Side-chain preferences of a nanobody against a Cupriavidus AsnC family regulator

A methionine on a β-strand, following an isoleucine and a leucine, gives this site on the target a distinctly hydrophobic character. The target is an AsnC family transcriptional regulator from Cupriavidus, and the binder is a nanobody. Every structure and every statement about binding comes from prediction rather than measurement.

Target sequence: MPATADPTLRLDFRLTDDDLLGAMEWVLANARRTGLALQQLRFDASARHLVNATLTAADADRLHLFVRRLGNGMDVEILMADFGEDEPAADGRPGVPAAAEPELALHA

Starting nanobody: QLQLVESGGGLVQAGGSLRLSCTASGSTYNMGWFRQGPGKEREFVAYINAKGDSTYYADSVKGRFTISRDNAKNTLYLQMNSLKSEDTAVYYCAALVLGDPYSTVWGKGTRVTVSS

Backbone model:
Amino acid sequence: MPATADPTLRLDFRLTDDDLLGAMEWVLANARRTGLALQQLRFDASARHLVNATLTAADADRLHLFVRRLGNGMDVEILMADFGEDEPAADGRPGVPAAAEPELALHA
Amino acid sequence: QLQLVESGGGLVQAGGSLRLSCTASGSTYNMGWFRQGPGKEREFVAYINAKGDSTYYADSVKGRFTISRDNAKNTLYLQMNSLKSEDTAVYYCAALVLGDPYSTVWGKGTRVTVSS
Repeated sequence: MPATADPTLRLDFRLTDDDLLGAMEWVLANARRTGLALQQLRFDASARHLVNATLTAADADRLHLFVRRLGNGMDVEILMADFGEDEPAADGRPGVPAAAEPELALHA
Repeated sequence: QLQLVESGGGLVQAGGSLRLSCTASGSTYNMGWFRQGPGKEREFVAYINAKGDSTYYADSVKGRFTISRDNAKNTLYLQMNSLKSEDTAVYYCAALVLGDPYSTVWGKGTRVTVSS
């Protein structure tokens, strides 16, 4: 069976605690334990600790579980969680990629 | 299903102002504005948390744009002042919807054109 693309999550969140390294370690440890692959990660402390991440998994349920775990974390505030699947392309709707979608640019 | 409807876009001269609105058909959590200029990638503009007491802006709009929300009306706003030609774009409302898992819903966009 061909896998045309692994399920993909585009996720924006901020680390809300003074211990930025600990919070980021917790996020990454959860991604690893859930079996996700990290495709891109951008962190900007000057942008109020905003993180832009792109992750993939063997199946969508792993991505959903990861977002649920992050949503339960005390040091993480989820801003955007775009799974990208099942959303038909519409004029004016930018969220459904036909190919690799560029990351949202986040600046402080 | 949740729907987001943007309004307030239009043609405006450089240096002018516009106020965008986004009305949600139901409850939302964190919300934001994004934009996509001609031939460009979609980019973050501004974000506001569910309570409305924390805001974040892209550097390119900081000091000129103000995001706010009225939770009683399920409405998100973007006040855009001192507009420049590079602000020309389709502006999209985005809302995080609480669920299992949390997920983002997008509006259809409203066009802003800034002329010199």

Numbering runs sequentially along each chain, not by an antibody scheme. Each candidate is compared with the parent sequence, the best design up to that point.

(1) The first candidate changes binder Leu96, which rests against target Ile78, Leu79 and Met80, to Phe. The predicted effect is strongly negative. No reliable complex emerges, possibly because the rigid ring does not fit where leucine sits.

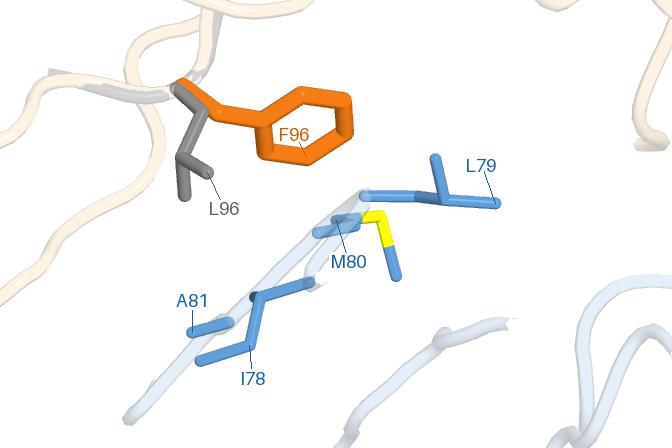
Leu96 to Phe, overlaid on the parent pose, with the old side chain gray, the new one orange and target Ile78 through Ala81 blue. The close-ups each come from a single predicted structure, whose polar contacts are dashed; a bond that most other predictions lack is treated as absent in the text.

(2) Binder Thr55, which grazes target Arg48, becomes Glu, while Leu96, on the hydrophobic strand, becomes Trp. Together they have a large negative predicted effect. The binder has no dependable placement; the bulky indole is a plausible cause, but this pair does not separate the replacements.

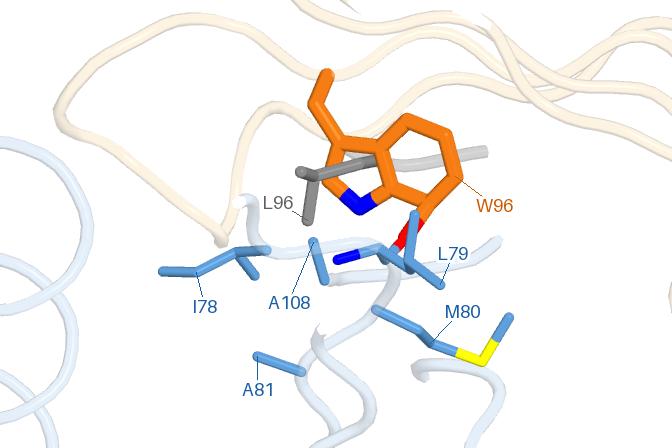
Leu96 to Trp, with target Ile78 through Ala81.

(3) Two replacements come together, Tyr102 to Asn and Thr104 to Phe. The tyrosine touches target Gly71 and Ile78, while the threonine lies against Met80 and hydrogen-bonds to the Ala81 backbone. The predicted effect is strongly negative, and the arrangement becomes uncertain. Lost aromatic surface or crowding at the strand could be responsible.

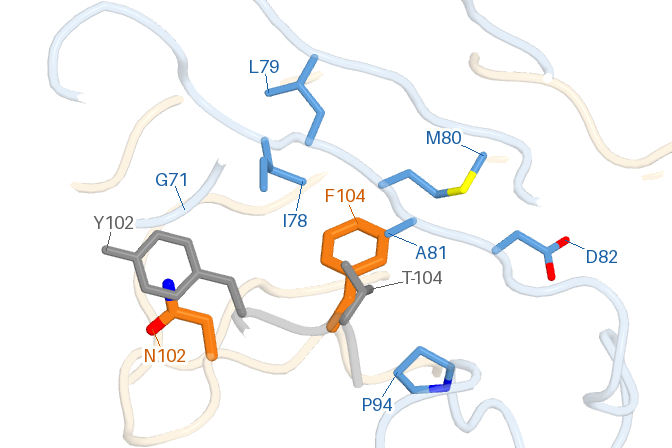
Tyr102 to Asn and Thr104 to Phe, with target Gly71 and Ile78 through Asp82.

(4) Methionine replaces both binder Asn30 and Thr104, which hydrogen-bond to the target backbone at Ile78 and Ala81, respectively. The predicted effect is large and negative, leaving no trustworthy pose. Methionine cannot reproduce polar side-chain bonds, which may matter at either position.

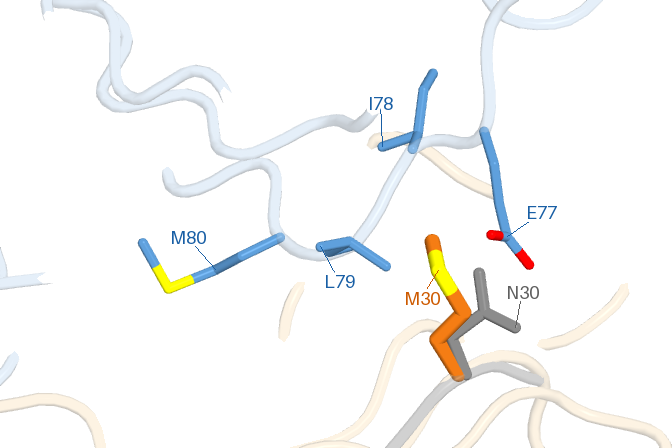
Asn30 to Met, overlaid on the parent pose, with target Glu77 through Met80.

(5) Binder Tyr47, in contact with target Leu79, becomes Leu. The predicted effect is neutral, and the parent sequence is retained. In a shifted pose, Leu47 meets target Asp12, Leu79 and Met80, binder Phe44 reaches target Leu50, and binder Lys62 forms a salt bridge with target Asp44. These gains may offset the loss of the ring.

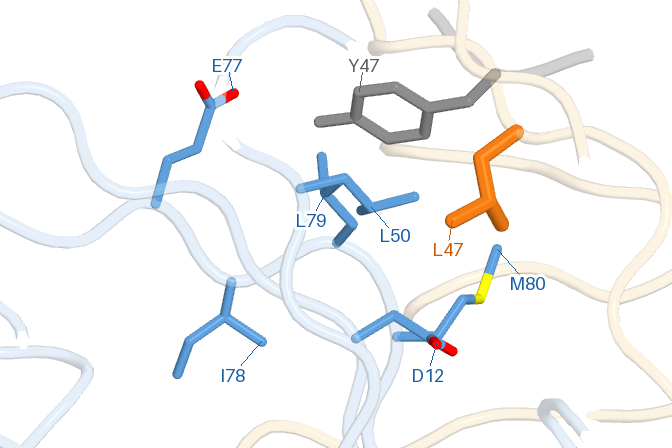
Tyr47 to Leu, with target Asp12, Leu50, Leu79 and Met80.

(6) Leu96 to Trp is now tested alone, at the position facing target Ile78, Leu79 and Met80. Its predicted effect is strongly negative, with no credible complex. Tryptophan therefore suffices for a loss like that of candidate 2, probably through poor steric fit.

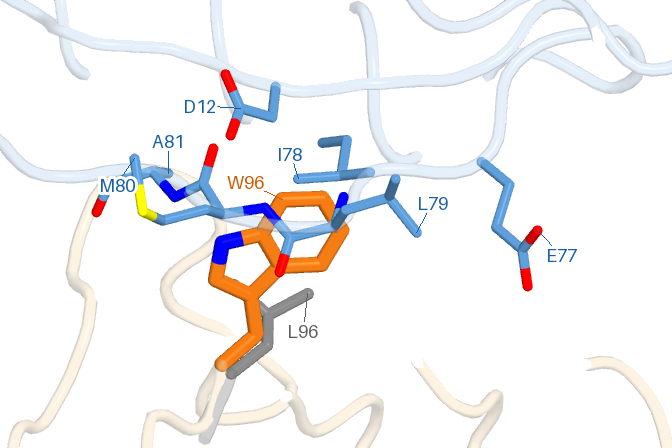
Leu96 to Trp, overlaid on the parent pose, with target Glu77 through Ala81.

(7) Tryptophan takes the place of binder Thr104, the partner of target Met80 and Ala81. A large negative effect is predicted, and the binder cannot be placed with confidence. The two backbones are hydrogen-bonded here in the parent, which may leave little room for an indole.

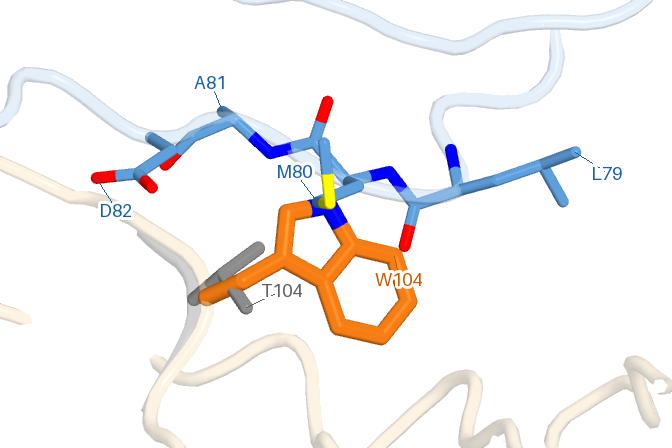
Thr104 to Trp, overlaid on the parent pose, with target Leu79 through Asp82.

(8) This candidate combines Leu96 to Val, against the target's hydrophobic strand, with Val105 to Ile, at a position lacking persistent target contact. The predicted effect is strongly negative, and no pose is well supported. Valine may be too short to reach the strand, although a contribution from Ile105 cannot be excluded.

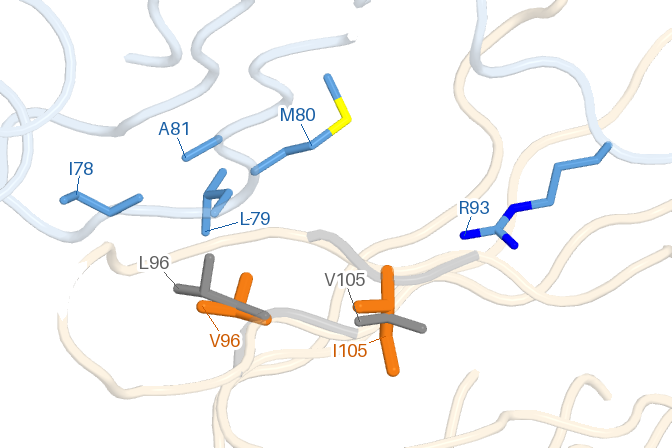
Leu96 to Val and Val105 to Ile, overlaid on the parent pose, with target Ile78 through Ala81 and Arg93.

(9) Thr104 to Ala trims the binder side chain beside target Met80 and Ala81. The predicted effect is negative, though less so than with tryptophan, and the pose is again unreliable. Since alanine is unlikely to crowd anything, threonine's hydroxyl and branched shape appear to contribute in their own right.

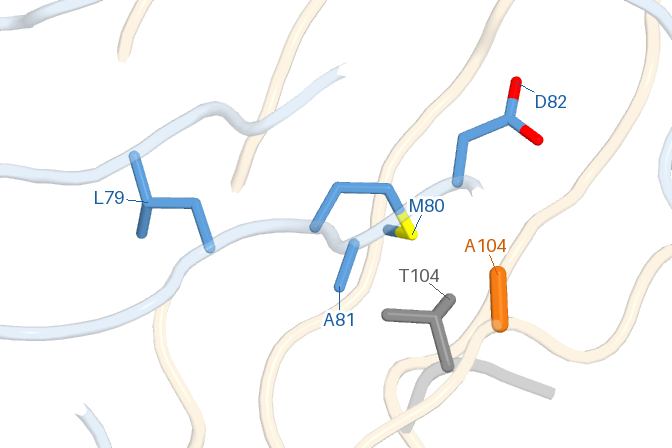
Thr104 to Ala, with target Leu79 through Asp82.

(10) Binder Ser103, which touches target Phe83, becomes Ile. The predicted effect is positive, and this candidate becomes the parent sequence. The pose adjusts, with Ile103 still against Phe83. A larger, β-branched side chain probably offers the phenyl ring more nonpolar surface than serine does.

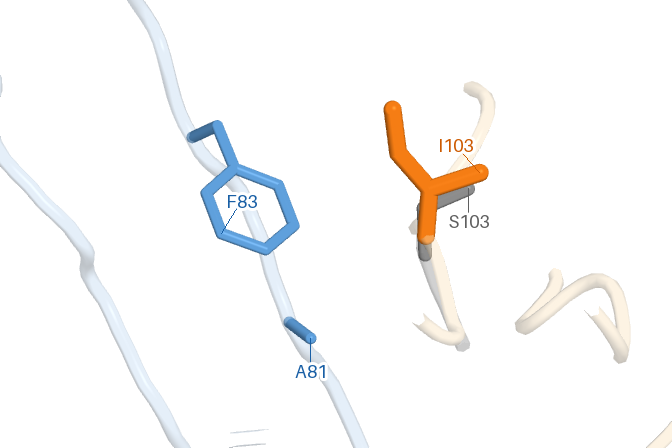
Ser103 to Ile, with target Ala81 and Phe83.

(11) Arginine replaces binder Thr104, which still contacts target Met80 and bonds to the Ala81 backbone. The predicted effect is strongly negative. No dependable complex results, suggesting that a long, charged side chain cannot substitute for threonine's compact fit.

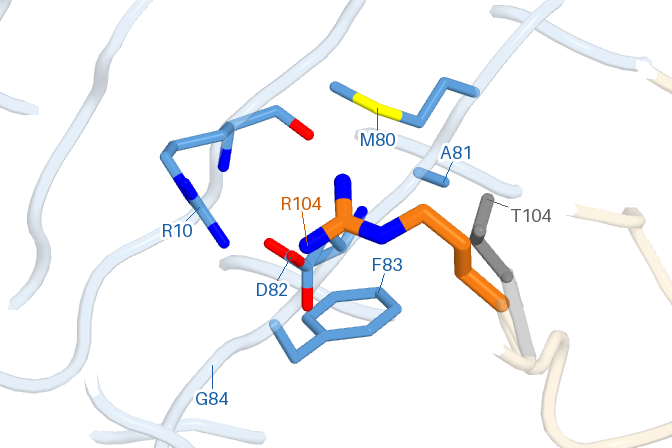
Thr104 to Arg, overlaid on the parent pose, with target Arg10 and Met80 through Gly84.

(12) Lys51 to Gly accompanies Pro101 to His. The lysine has no lasting target contact, whereas the proline sits against target His64, Val67 and Phe83. The pair has a positive predicted effect, and both replacements are carried forward. In the altered pose, His101 touches target His64. Binder Asp100 exchanges its packing and salt bridge with target Arg68 for a backbone hydrogen bond, while binder Tyr102 and Lys108 reach target Val67 and Asp91, respectively. Removing proline may let the loop resettle along the target helix, but neither replacement can be credited alone.

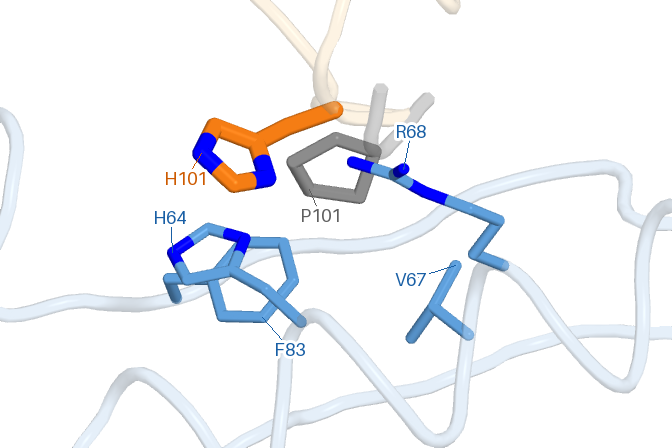
Pro101 to His, with target His64, Val67, Arg68 and Phe83.

(13) Binder Tyr47 becomes His. In the current parent, the tyrosine hydrogen-bonds to target Asp12 and lies against Asp12, Leu79 and Met80. The predicted effect is large and negative, without a reliable pose. The smaller, more polar ring may neither reach Asp12 nor suit the hydrophobic strand.

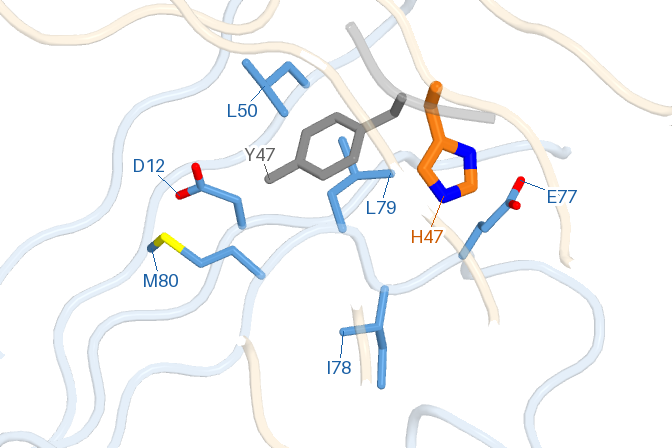
Tyr47 to His, with target Asp12, Leu79 and Met80.

(14) Tyrosine replaces binder Asp100, which is linked to target Arg68 by a backbone hydrogen bond. A strongly negative effect is predicted, and the placement is uncertain. The backbone contact alone does not explain this; the negative charge near the arginine, or aspartate's small size, may matter.

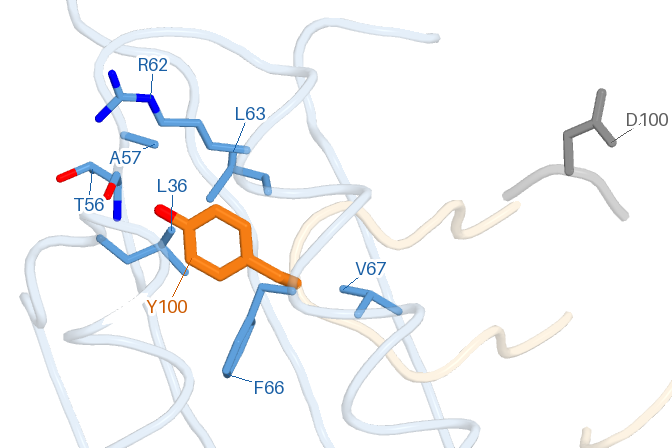
Asp100 to Tyr, overlaid on the parent pose, with target Arg62, Leu63, Phe66 and Val67.

(15) Tyr47 to Phe removes only the hydroxyl from the binder residue that bonds to target Asp12 and covers Leu79 and Met80. The predicted effect is strongly negative. Phe47 keeps Leu79 and Met80 but loses Asp12. As the pose moves, binder Ala94 gains target Met80, but binder Trp106 leaves Met80 and Arg93, and binder Lys108 leaves Asp91. The hydroxyl probably helps hold this orientation. Leucine was tolerated in an earlier parent that lacked the Asp12 bond, which may explain the difference.

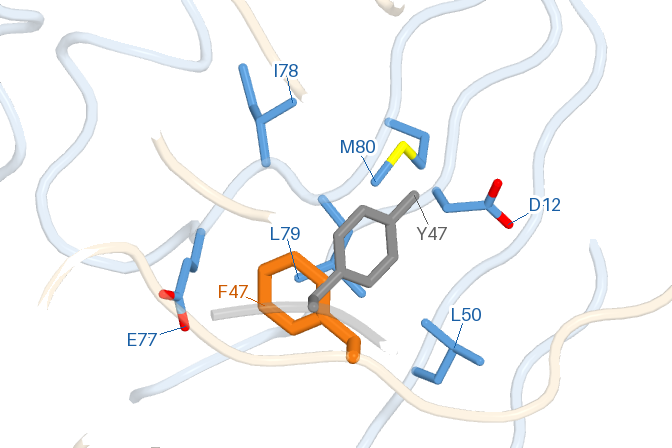
Tyr47 to Phe, with target Asp12, Leu79 and Met80.

(16) Binder Ile103, resting on target Phe83, becomes Thr. Here the predicted effect is positive, giving a new parent sequence. Thr103 keeps the Phe83 contact in a shifted pose, where binder Leu96 regains target Met80 and binder His101 adds target Arg68 and Phe83. Binder Asp100, Tyr102 and Trp106 lose their respective contacts with target Arg68, Val67 and Arg93. Because threonine outranks isoleucine, which outranked serine, compact β-branching may matter more than hydrophobicity alone.

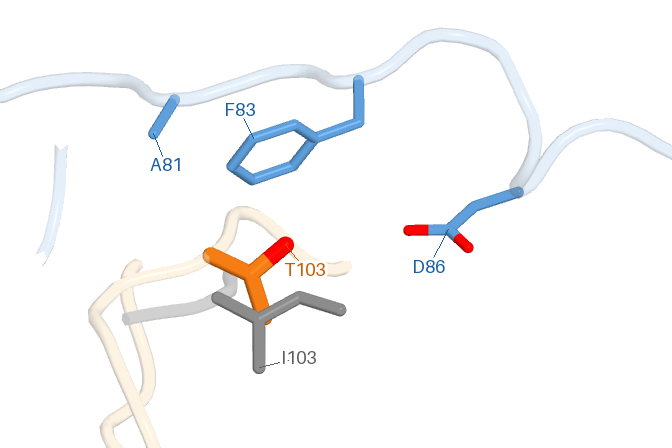
Ile103 to Thr, with target Ala81, Phe83 and Asp86.

(17) Ser54 to Ile is paired with His101 to Asp. The serine only brushes target Arg48, while the histidine contacts target His64, Arg68 and Phe83. The predicted effect is strongly negative, and no convincing complex forms. Losing the imidazole's packing may outweigh any attraction between aspartate and Arg68, although Ile54 could also contribute.

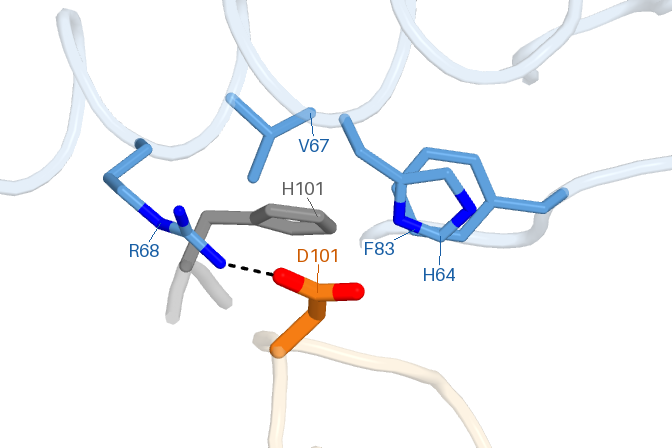
His101 to Asp, with target His64, Val67, Arg68 and Phe83.

Candidate 16 ranks highest overall, differing from the start by Lys51 to Gly, Pro101 to His and Ser103 to Thr. Its predicted binding is far better than that of the starting design, and its interface is modelled with moderate confidence.

Final nanobody: QLQLVESGGGLVQAGGSLRLSCTASGSTYNMGWFRQGPGKEREFVAYINAGGDSTYYADSVKGRFTISRDNAKNTLYLQMNSLKSEDTAVYYCAALVLGDHYTTVWGKGTRVTVSS

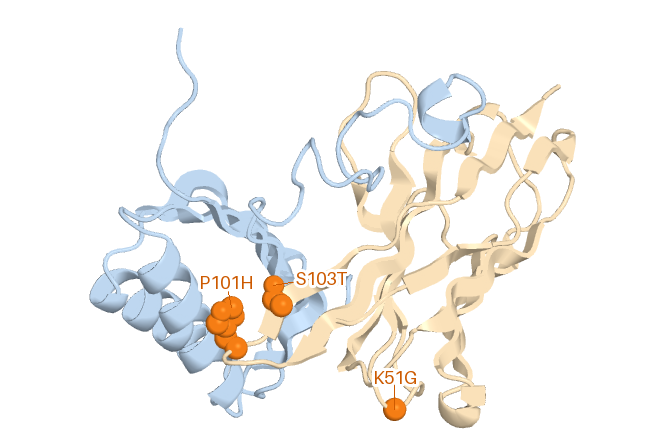
The final complex, with the target pale blue, the binder pale orange and side chains that differ from the start as orange spheres.

The predictions favor a binder that covers the target strand from Ile78 to Ala81 with closely fitting side chains and hydrogen-bonds to its backbone. Binder Leu96 supplies medium-sized aliphatic packing, supported by Phe34 and Trp106 around target Met80, while binder Thr104 and Asn30 bond to the target backbone. In the later poses, binder position 47 favors tyrosine, whose ring covers the strand and whose hydroxyl can reach target Asp12. Beside target Phe83 and the neighboring helix, the preferred binder loop carries Asp100, His101, Tyr102 and a small β-branched residue at 103, although the histidine and tyrosine were never varied alone. The predictions disfavor aromatic residues at 96, tyrosine at 100, histidine or phenylalanine at 47, and every tested departure from threonine at 104, whether larger or smaller.